The surface this binder covers on its target, a transcriptional regulator from Mycobacterium, is mostly helical, with a cluster of aspartates at one end, nonpolar side chains in the middle and a short strand alongside. The binder is a 70-residue miniprotein that lays two helices and an N-terminal loop across it.

Target sequence: MAHRFAIRRLGALPWPHGLGKNAGDTHPYKKLDTQLGSYLGDGRYDPAVHRRAYQSADPEYRRIVLDALNQMPWSIDLLDDVDAATTLARSSSLFDQPLPDDQSQWSDWARPYCTAKGLSRSWLGCPADIGPSRIADGRHRITYLRFHRPPEHEILVRVCGLPDNDNPGSPGIGKERSKPSAIRGH

Starting binder: MTSINGRPMTTEEFDIAARVITRHMEEVAARGDGSEESLAEFAALLSLFLALFRGYPASQRELARLRARR

Folding the sequences together gives this model.
Amino acid sequence: MAHRFAIRRLGALPWPHGLGKNAGDTHPYKKLDTQLGSYLGDGRYDPAVHRRAYQSADPEYRRIVLDALNQMPWSIDLLDDVDAATTLARSSSLFDQPLPDDQSQWSDWARPYCTAKGLSRSWLGCPADIGPSRIADGRHRITYLRFHRPPEHEILVRVCGLPDNDNPGSPGIGKERSKPSAIRGH
Amino acid sequence: MTSINGRPMTTEEFDIAARVITRHMEEVAARGDGSEESLAEFAALLSLFLALFRGYPASQRELARLRARR
Repeated sequence: MAHRFAIRRLGALPWPHGLGKNAGDTHPYKKLDTQLGSYLGDGRYDPAVHRRAYQSADPEYRRIVLDALNQMPWSIDLLDDVDAATTLARSSSLFDQPLPDDQSQWSDWARPYCTAKGLSRSWLGCPADIGPSRIADGRHRITYLRFHRPPEHEILVRVCGLPDNDNPGSPGIGKERSKPSAIRGH
Repeated sequence: MTSINGRPMTTEEFDIAARVITRHMEEVAARGDGSEESLAEFAALLSLFLALFRGYPASQRELARLRARR
């Protein structure tokens, strides 16, 4: 898949297919998955449910999600990091260049722009990655941004240069991004 | 005039970007190890800072030009 930089409005980005993550029992994302499961049931895997909970300003949804996201080290600087990266992208032809097709080479591309430790916390080195129908990387950071910026706010992202391919006759039909344990029949 | 989305940078946008780049440069400098990796990271940050400095005056000239058309 070819990727490129782009500037997008937060309101135009896809909604998450879930915010939980299979992690250690004390990890904030594990607790987030458990609490969203208790609050939303299987709706925690449905992007339309996340969109409606956000758009209705549901205070329990906001509390559950932000209680977890505020624990992440990246949350401290995210808002300024995103705005700075977005400003630099508008100001520099560096972001006009295509990204390598081989995704294993993306870390080499990013290395000149931040420290190895800072890269994972820096929007400049690792902006969200947006596919045609989903957030391929950065769904938690995007969700945090949505709670702190209006939908017209513009941010630097990486976008897939090709449409998201549905596998025709694909075995991945039953493979959800979500954990199947709560869903009978798998 | 600018790369993607080509609109002038405001002073507030410049200030935020400059603070963020400076913070990263300070973090690299605080390591103080002189390694090739740290020097390369500092040079890359400096290159971004210079791009910001070149873009800001051009943006201010464009904003002044747009205001003067009134």

Every structure and effect described here is computed, and none is measured. Edited residues always belong to the binder.

Round 1 puts glutamate in place of Ile4, a loop residue lying against target Phe5, Ala6, Ile7 and Ala89, and serine in place of Ala51, which grazes target Ser91 and Ser92. The pair is expected to weaken the complex greatly. No reliable pose emerges, plausibly because a charge suits that nonpolar patch poorly.

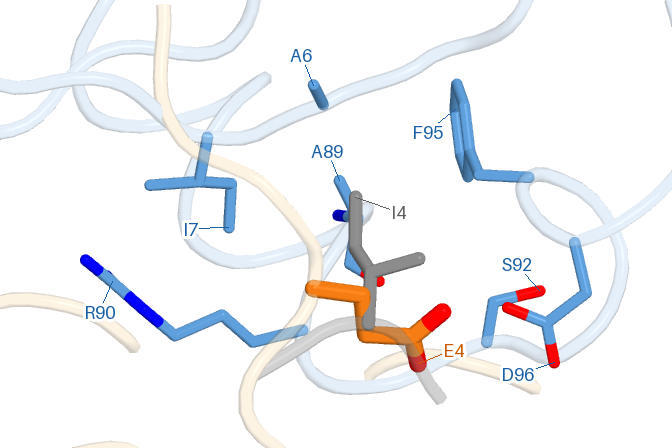
Glutamate (orange) in place of Ile4 (gray), overlaid on the earlier pose, with target Ala6, Ile7 and Ala89 in blue. The close-ups each come from a single predicted structure, whose polar contacts are dashed; the discussion ignores those that don't recur across predictions.

Round 2 tries leucine in place of Ile4, on the same patch, and threonine in place of Val28, a first-helix residue with no lasting contact. Predicted affinity rises, and this becomes the best design so far. Leu4 trades target Phe5 for Phe95. On the second helix, Leu48 gains target Phe95 and Trp109, and Ala40 takes over from Ala44 against target Pro112. Moving the branch of residue 4 outward may improve the seating, though neither edit is tested alone.

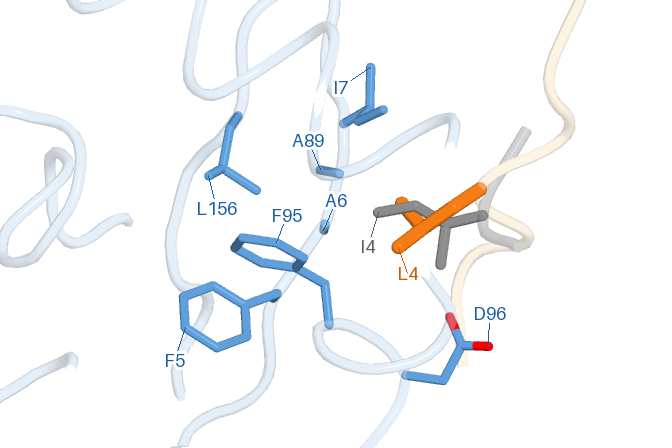
Leucine in place of Ile4, with target Ala6, Ile7, Ala89 and Phe95.

Round 3 puts glycine in place of Ser3, a loop residue without a steady partner, and tyrosine in place of His24, which rests on target Leu119 and Leu124 from the first helix. On this prediction, binding would be far weaker. The binder cannot be placed with confidence; the larger ring may crowd the leucines.

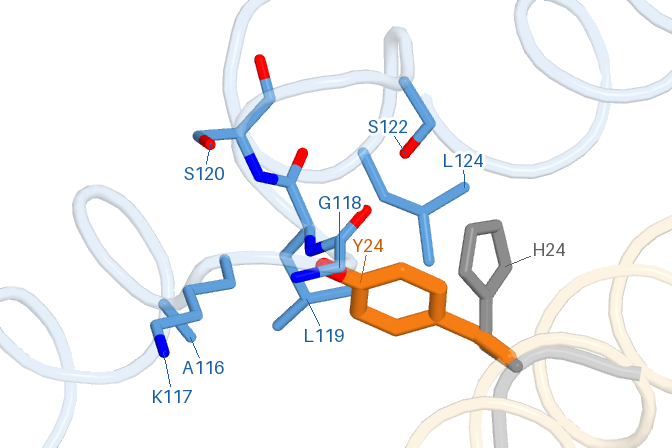
Tyrosine in place of His24, overlaid on the earlier pose near target Leu119 and Leu124.

Round 4 edits the first helix, with arginine in place of Glu13, which brushes target Thr87 and Arg90, and leucine in place of Val20, which sits on target Asp80, Asp81 and Ala84. The variant is predicted to bind far more weakly than the best design so far. Its pose is uncertain, but repulsion from target Arg90 or extra bulk at position 20 could be responsible.

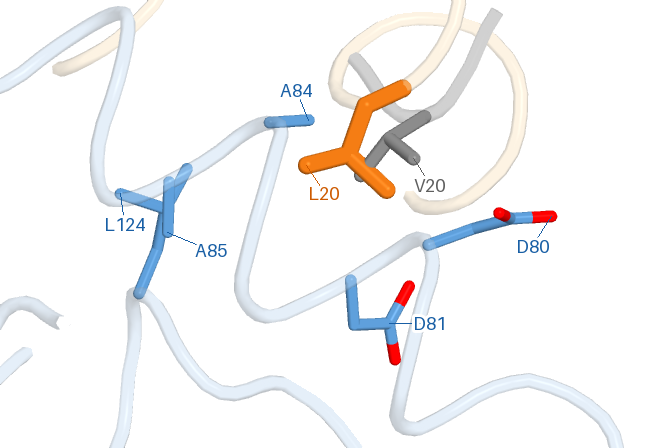
Leucine in place of Val20, with target Asp80, Asp81 and Ala84.

Round 5 has leucine in place of Met1, which just reaches target Arg4, and phenylalanine in place of Leu4, which contacts target Ala6, Ile7, Ala89 and Phe95. The modelled interaction is strongly disfavoured. No dependable arrangement results, and I suspect the patch lacks room for a ring.

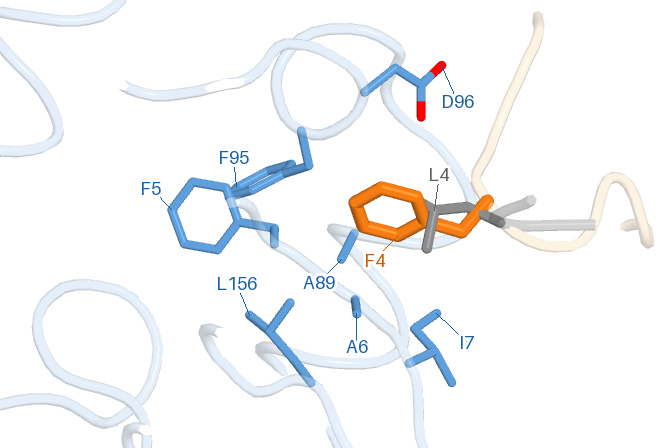
Phenylalanine in place of Leu4, with target Ile7, Ala89 and Phe95.

Round 6 combines isoleucine in place of the lightly engaged Met1 with alanine in place of Leu52, which meets target Leu88 from the second helix. These edits are expected to weaken the complex severely. The pose is unresolved; alanine is probably too short to cover that leucine.

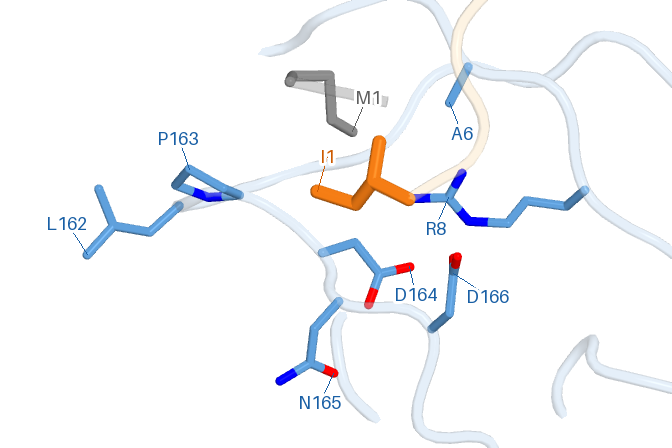
Isoleucine in place of Met1, overlaid on the earlier pose near target Ala6 and Arg8.

Round 7 changes two partners of target Leu88, with threonine in place of Ile21 and isoleucine in place of Leu52. Computed affinity falls steeply, leaving no trustworthy pose. Threonine adds polarity and isoleucine shifts a branch, so either could spoil a close nonpolar fit.

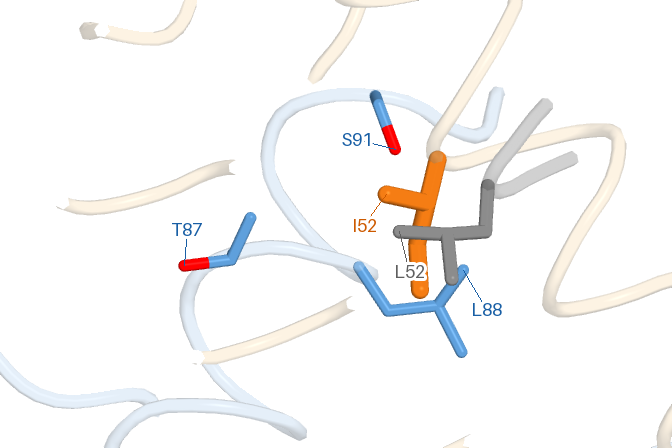
Isoleucine in place of Leu52, with target Thr87, Leu88 and Ser91.

Round 8 puts tyrosine in place of both Val20, beside the target's aspartates, and Leu48, nestled among target Leu88, Phe95, Trp109 and Tyr113. The prediction makes binding much weaker. The binder finds no convincing seat, perhaps because one or both sites are too tight for tyrosine.

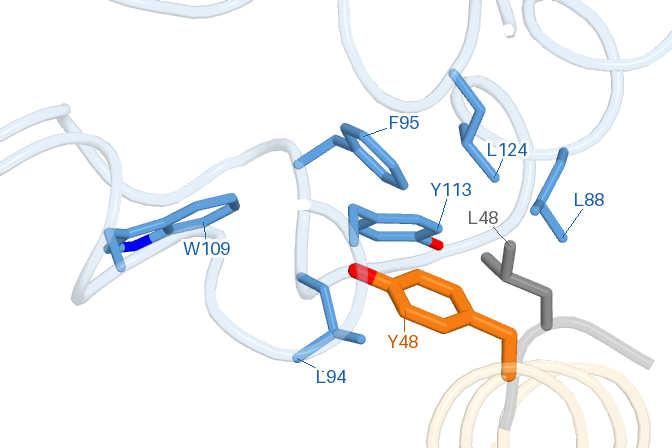
Tyrosine in place of Leu48, with target Leu88, Phe95, Trp109 and Tyr113.

Round 9 tries asparagine in place of Val20, at the same site, and tyrosine in place of Glu41, which leans on target Ala116 from the second helix. Carrying both, the binder is expected to be far weaker. Its placement is unclear, though asparagine may be a poor substitute for valine's compact nonpolar surface against target Ala84.

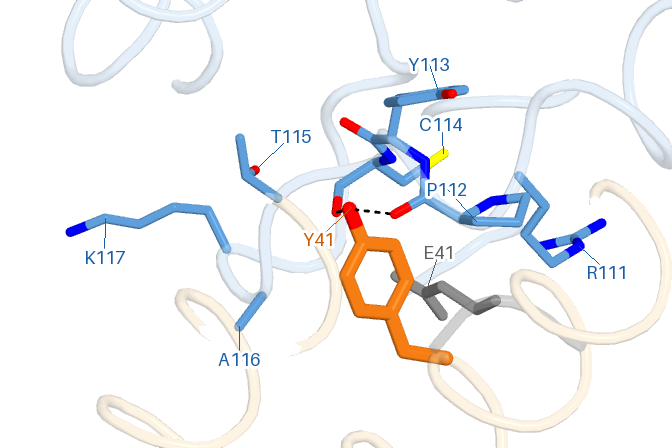
Tyrosine in place of Glu41, with target Pro112, Tyr113 and Ala116.

Round 10 charges the second helix with glutamate in place of Leu39, which has no steady contact, and lysine in place of Ser47, which skims target Leu94 and Trp109. Interaction is predicted to be heavily disfavoured. There is no reliable pose, and such slight contacts do not explain the loss.

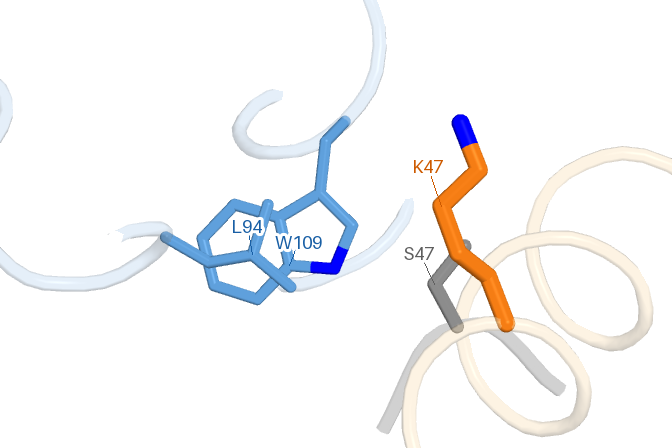
Lysine in place of Ser47, overlaid on the earlier pose near target Leu94 and Trp109.

Round 11 alters two neighbours of target Phe95, with tyrosine in place of Leu4 and glutamine in place of Leu48. The expected result is a much weaker complex. Without a settled pose I can only infer excess bulk at position 4, misplaced polarity at 48, or both.

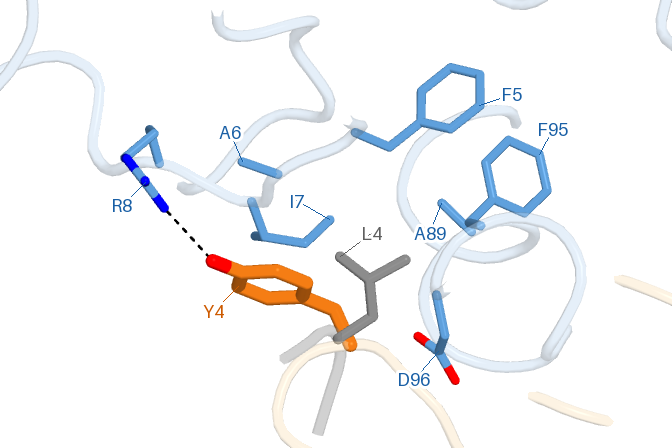
Tyrosine in place of Leu4, with target Ile7, Ala89 and Phe95.

Round 12 puts methionine in place of Arg19, which forms a salt bridge from the first helix to target Asp80, and arginine in place of Glu41, against target Ala116. Modelled affinity drops sharply, and the pose becomes doubtful. Methionine cannot keep the salt bridge, which may account for part of this.

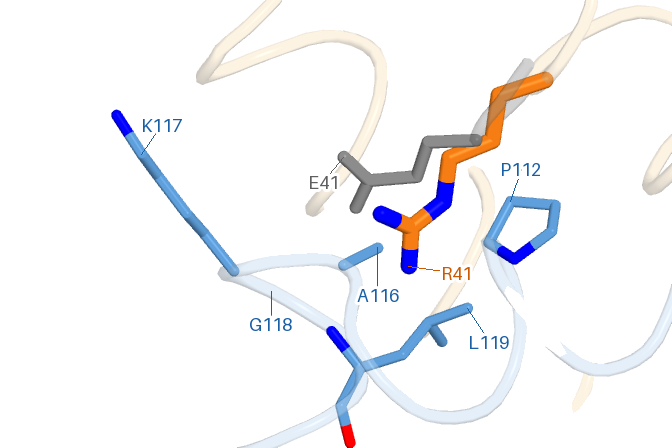
Arginine in place of Glu41, overlaid on the earlier pose near target Ala116 and Lys117.

Round 13 has arginine in place of Ile21, on target Leu88, and alanine in place of Glu41, on target Ala116. On this prediction, the pair would weaken binding greatly. No clear pose survives; burying a charge against leucine is probably costly, and alanine may lack reach.

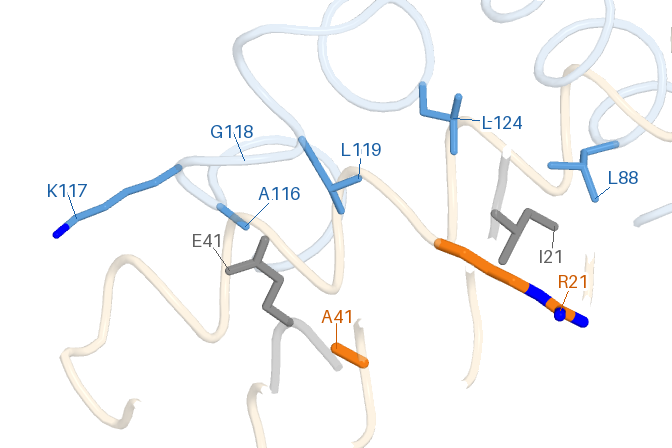
Arginine in place of Ile21 and alanine in place of Glu41, overlaid on the earlier pose with target Leu88 and Ala116.

Round 14 puts arginine in place of His24, on target Leu119 and Leu124, and phenylalanine in place of Ala44, on target Tyr113. The variant is computed to bind far more weakly than the best design so far. Arg24 leaves the leucines for a salt bridge with target Asp81, while binder Arg23 loses its own bridge to that residue and its packing against target Asp77. Binder Val20 also slips off target Asp81, and Phe44 only grazes target Trp109 and Ala110. The arginines seem to compete, and the ring may not fit where alanine did.

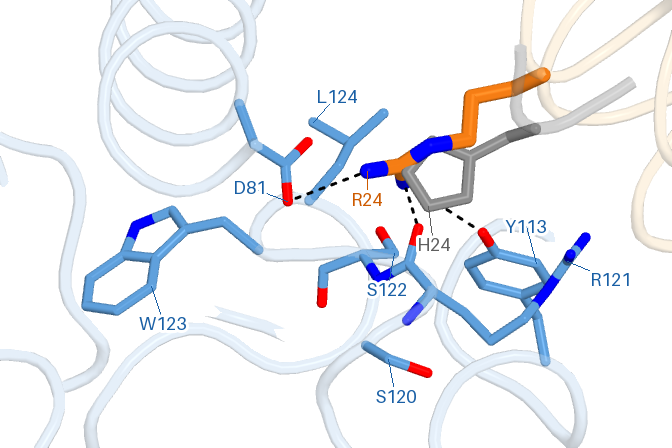
Arginine in place of His24, with target Asp81 and Leu124.

Round 15 pairs glycine in place of Ser3, still without a steady partner, with threonine in place of Ile16, a first-helix residue against target Asp80. The modelled interaction is favoured, and both edits join the best design so far. Gly3 and Leu4 make backbone-to-backbone hydrogen bonds with target Arg90 and Ala89, respectively. Leu4 also reaches target Asp96, binder Asn5 meets target Ile7, and Thr16 lightly touches target Asp80, Asp83 and Ala84. Glycine's flexibility may let the loop settle closer, and threonine may suit the acidic surroundings, but the credit cannot be divided. Since round 3 also carries this glycine, tyrosine is the likelier culprit there.

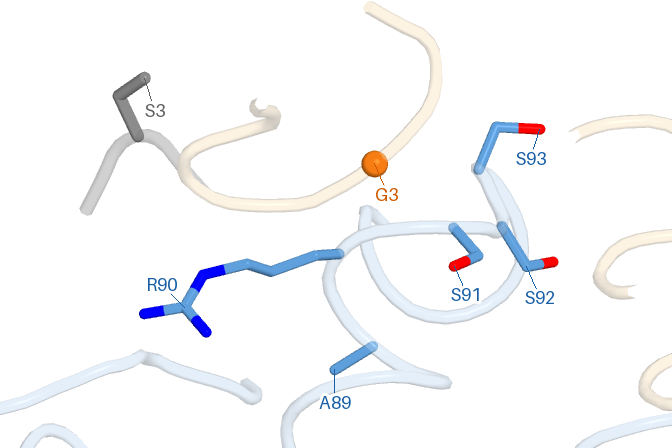
Glycine in place of Ser3, with the old binder overlaid on the new pose beside target Ala89, Arg90 and Ser91.

Round 16 tries tyrosine in place of His24, still on target Leu119 and Leu124, with aspartate in place of Leu39, which has no regular partner. These edits are expected to weaken the complex greatly. No credible pose remains, again consistent with crowding at position 24.

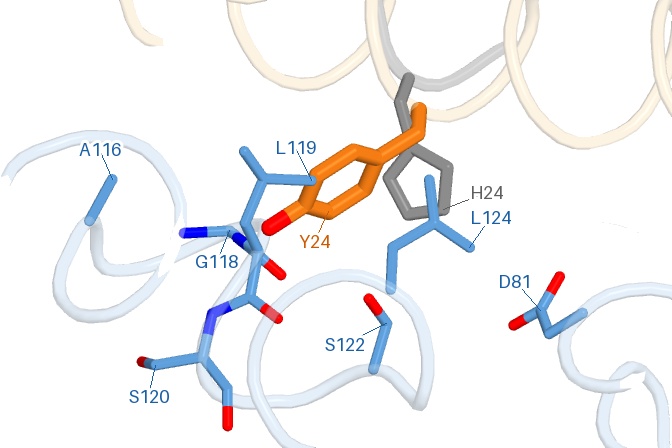
Tyrosine in place of His24, overlaid on the earlier pose near target Asp81, Leu119 and Leu124.

Round 17 combines tyrosine in place of His24, at the same leucines, with arginine in place of Ala40, which lies against target Pro112. Predicted affinity falls a long way, and the binder has no definite placement. Arginine may be too large here, though tyrosine accompanies a large loss with every partner tried.

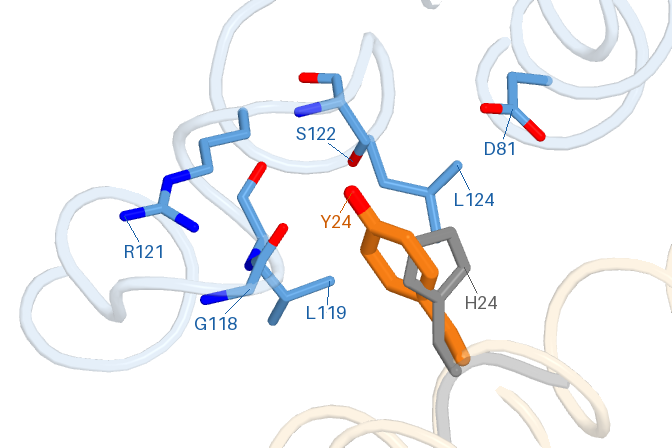
Tyrosine in place of His24, overlaid on the earlier pose near target Leu119, Ser122 and Leu124.

The best design overall comes from round 15 and is predicted to bind far better than the start, with a confidently modelled interface. It carries glycine in place of Ser3, leucine in place of Ile4, threonine in place of Ile16 and threonine in place of Val28.

Final binder: MTGLNGRPMTTEEFDTAARVITRHMEETAARGDGSEESLAEFAALLSLFLALFRGYPASQRELARLRARR

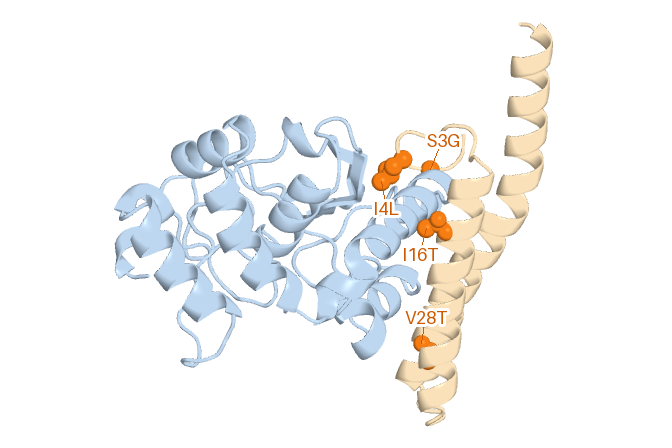
The final complex, with the target pale blue, the binder pale orange and the side chains that differ from the start as orange spheres.

Because the edits come in pairs, preferences at single positions remain inferences. In the binder's loop, the predictions favour glycine at 3 and leucine at 4, with the backbone hydrogen-bonded to target Ala89 and Arg90 and the leucine against the target's strand and Phe95. In the middle, they favour closely fitted aliphatic side chains: Ile21, Leu48 and Leu52 around target Leu88, with small alanines at 40 and 44 against target Pro112 and Tyr113. At the acidic end, they favour Arg19 and Arg23 pairing with the target's aspartates, beside a compact Val20 and Thr16. Binder His24 is best kept on target Leu119 and Leu124, and Glu41 on target Ala116. The predictions argue against aromatic rings at 4, 20, 44 and 48, polar or charged groups at 4, 20, 21 and 48, tyrosine or arginine at 24, and edits that give up the existing salt bridges.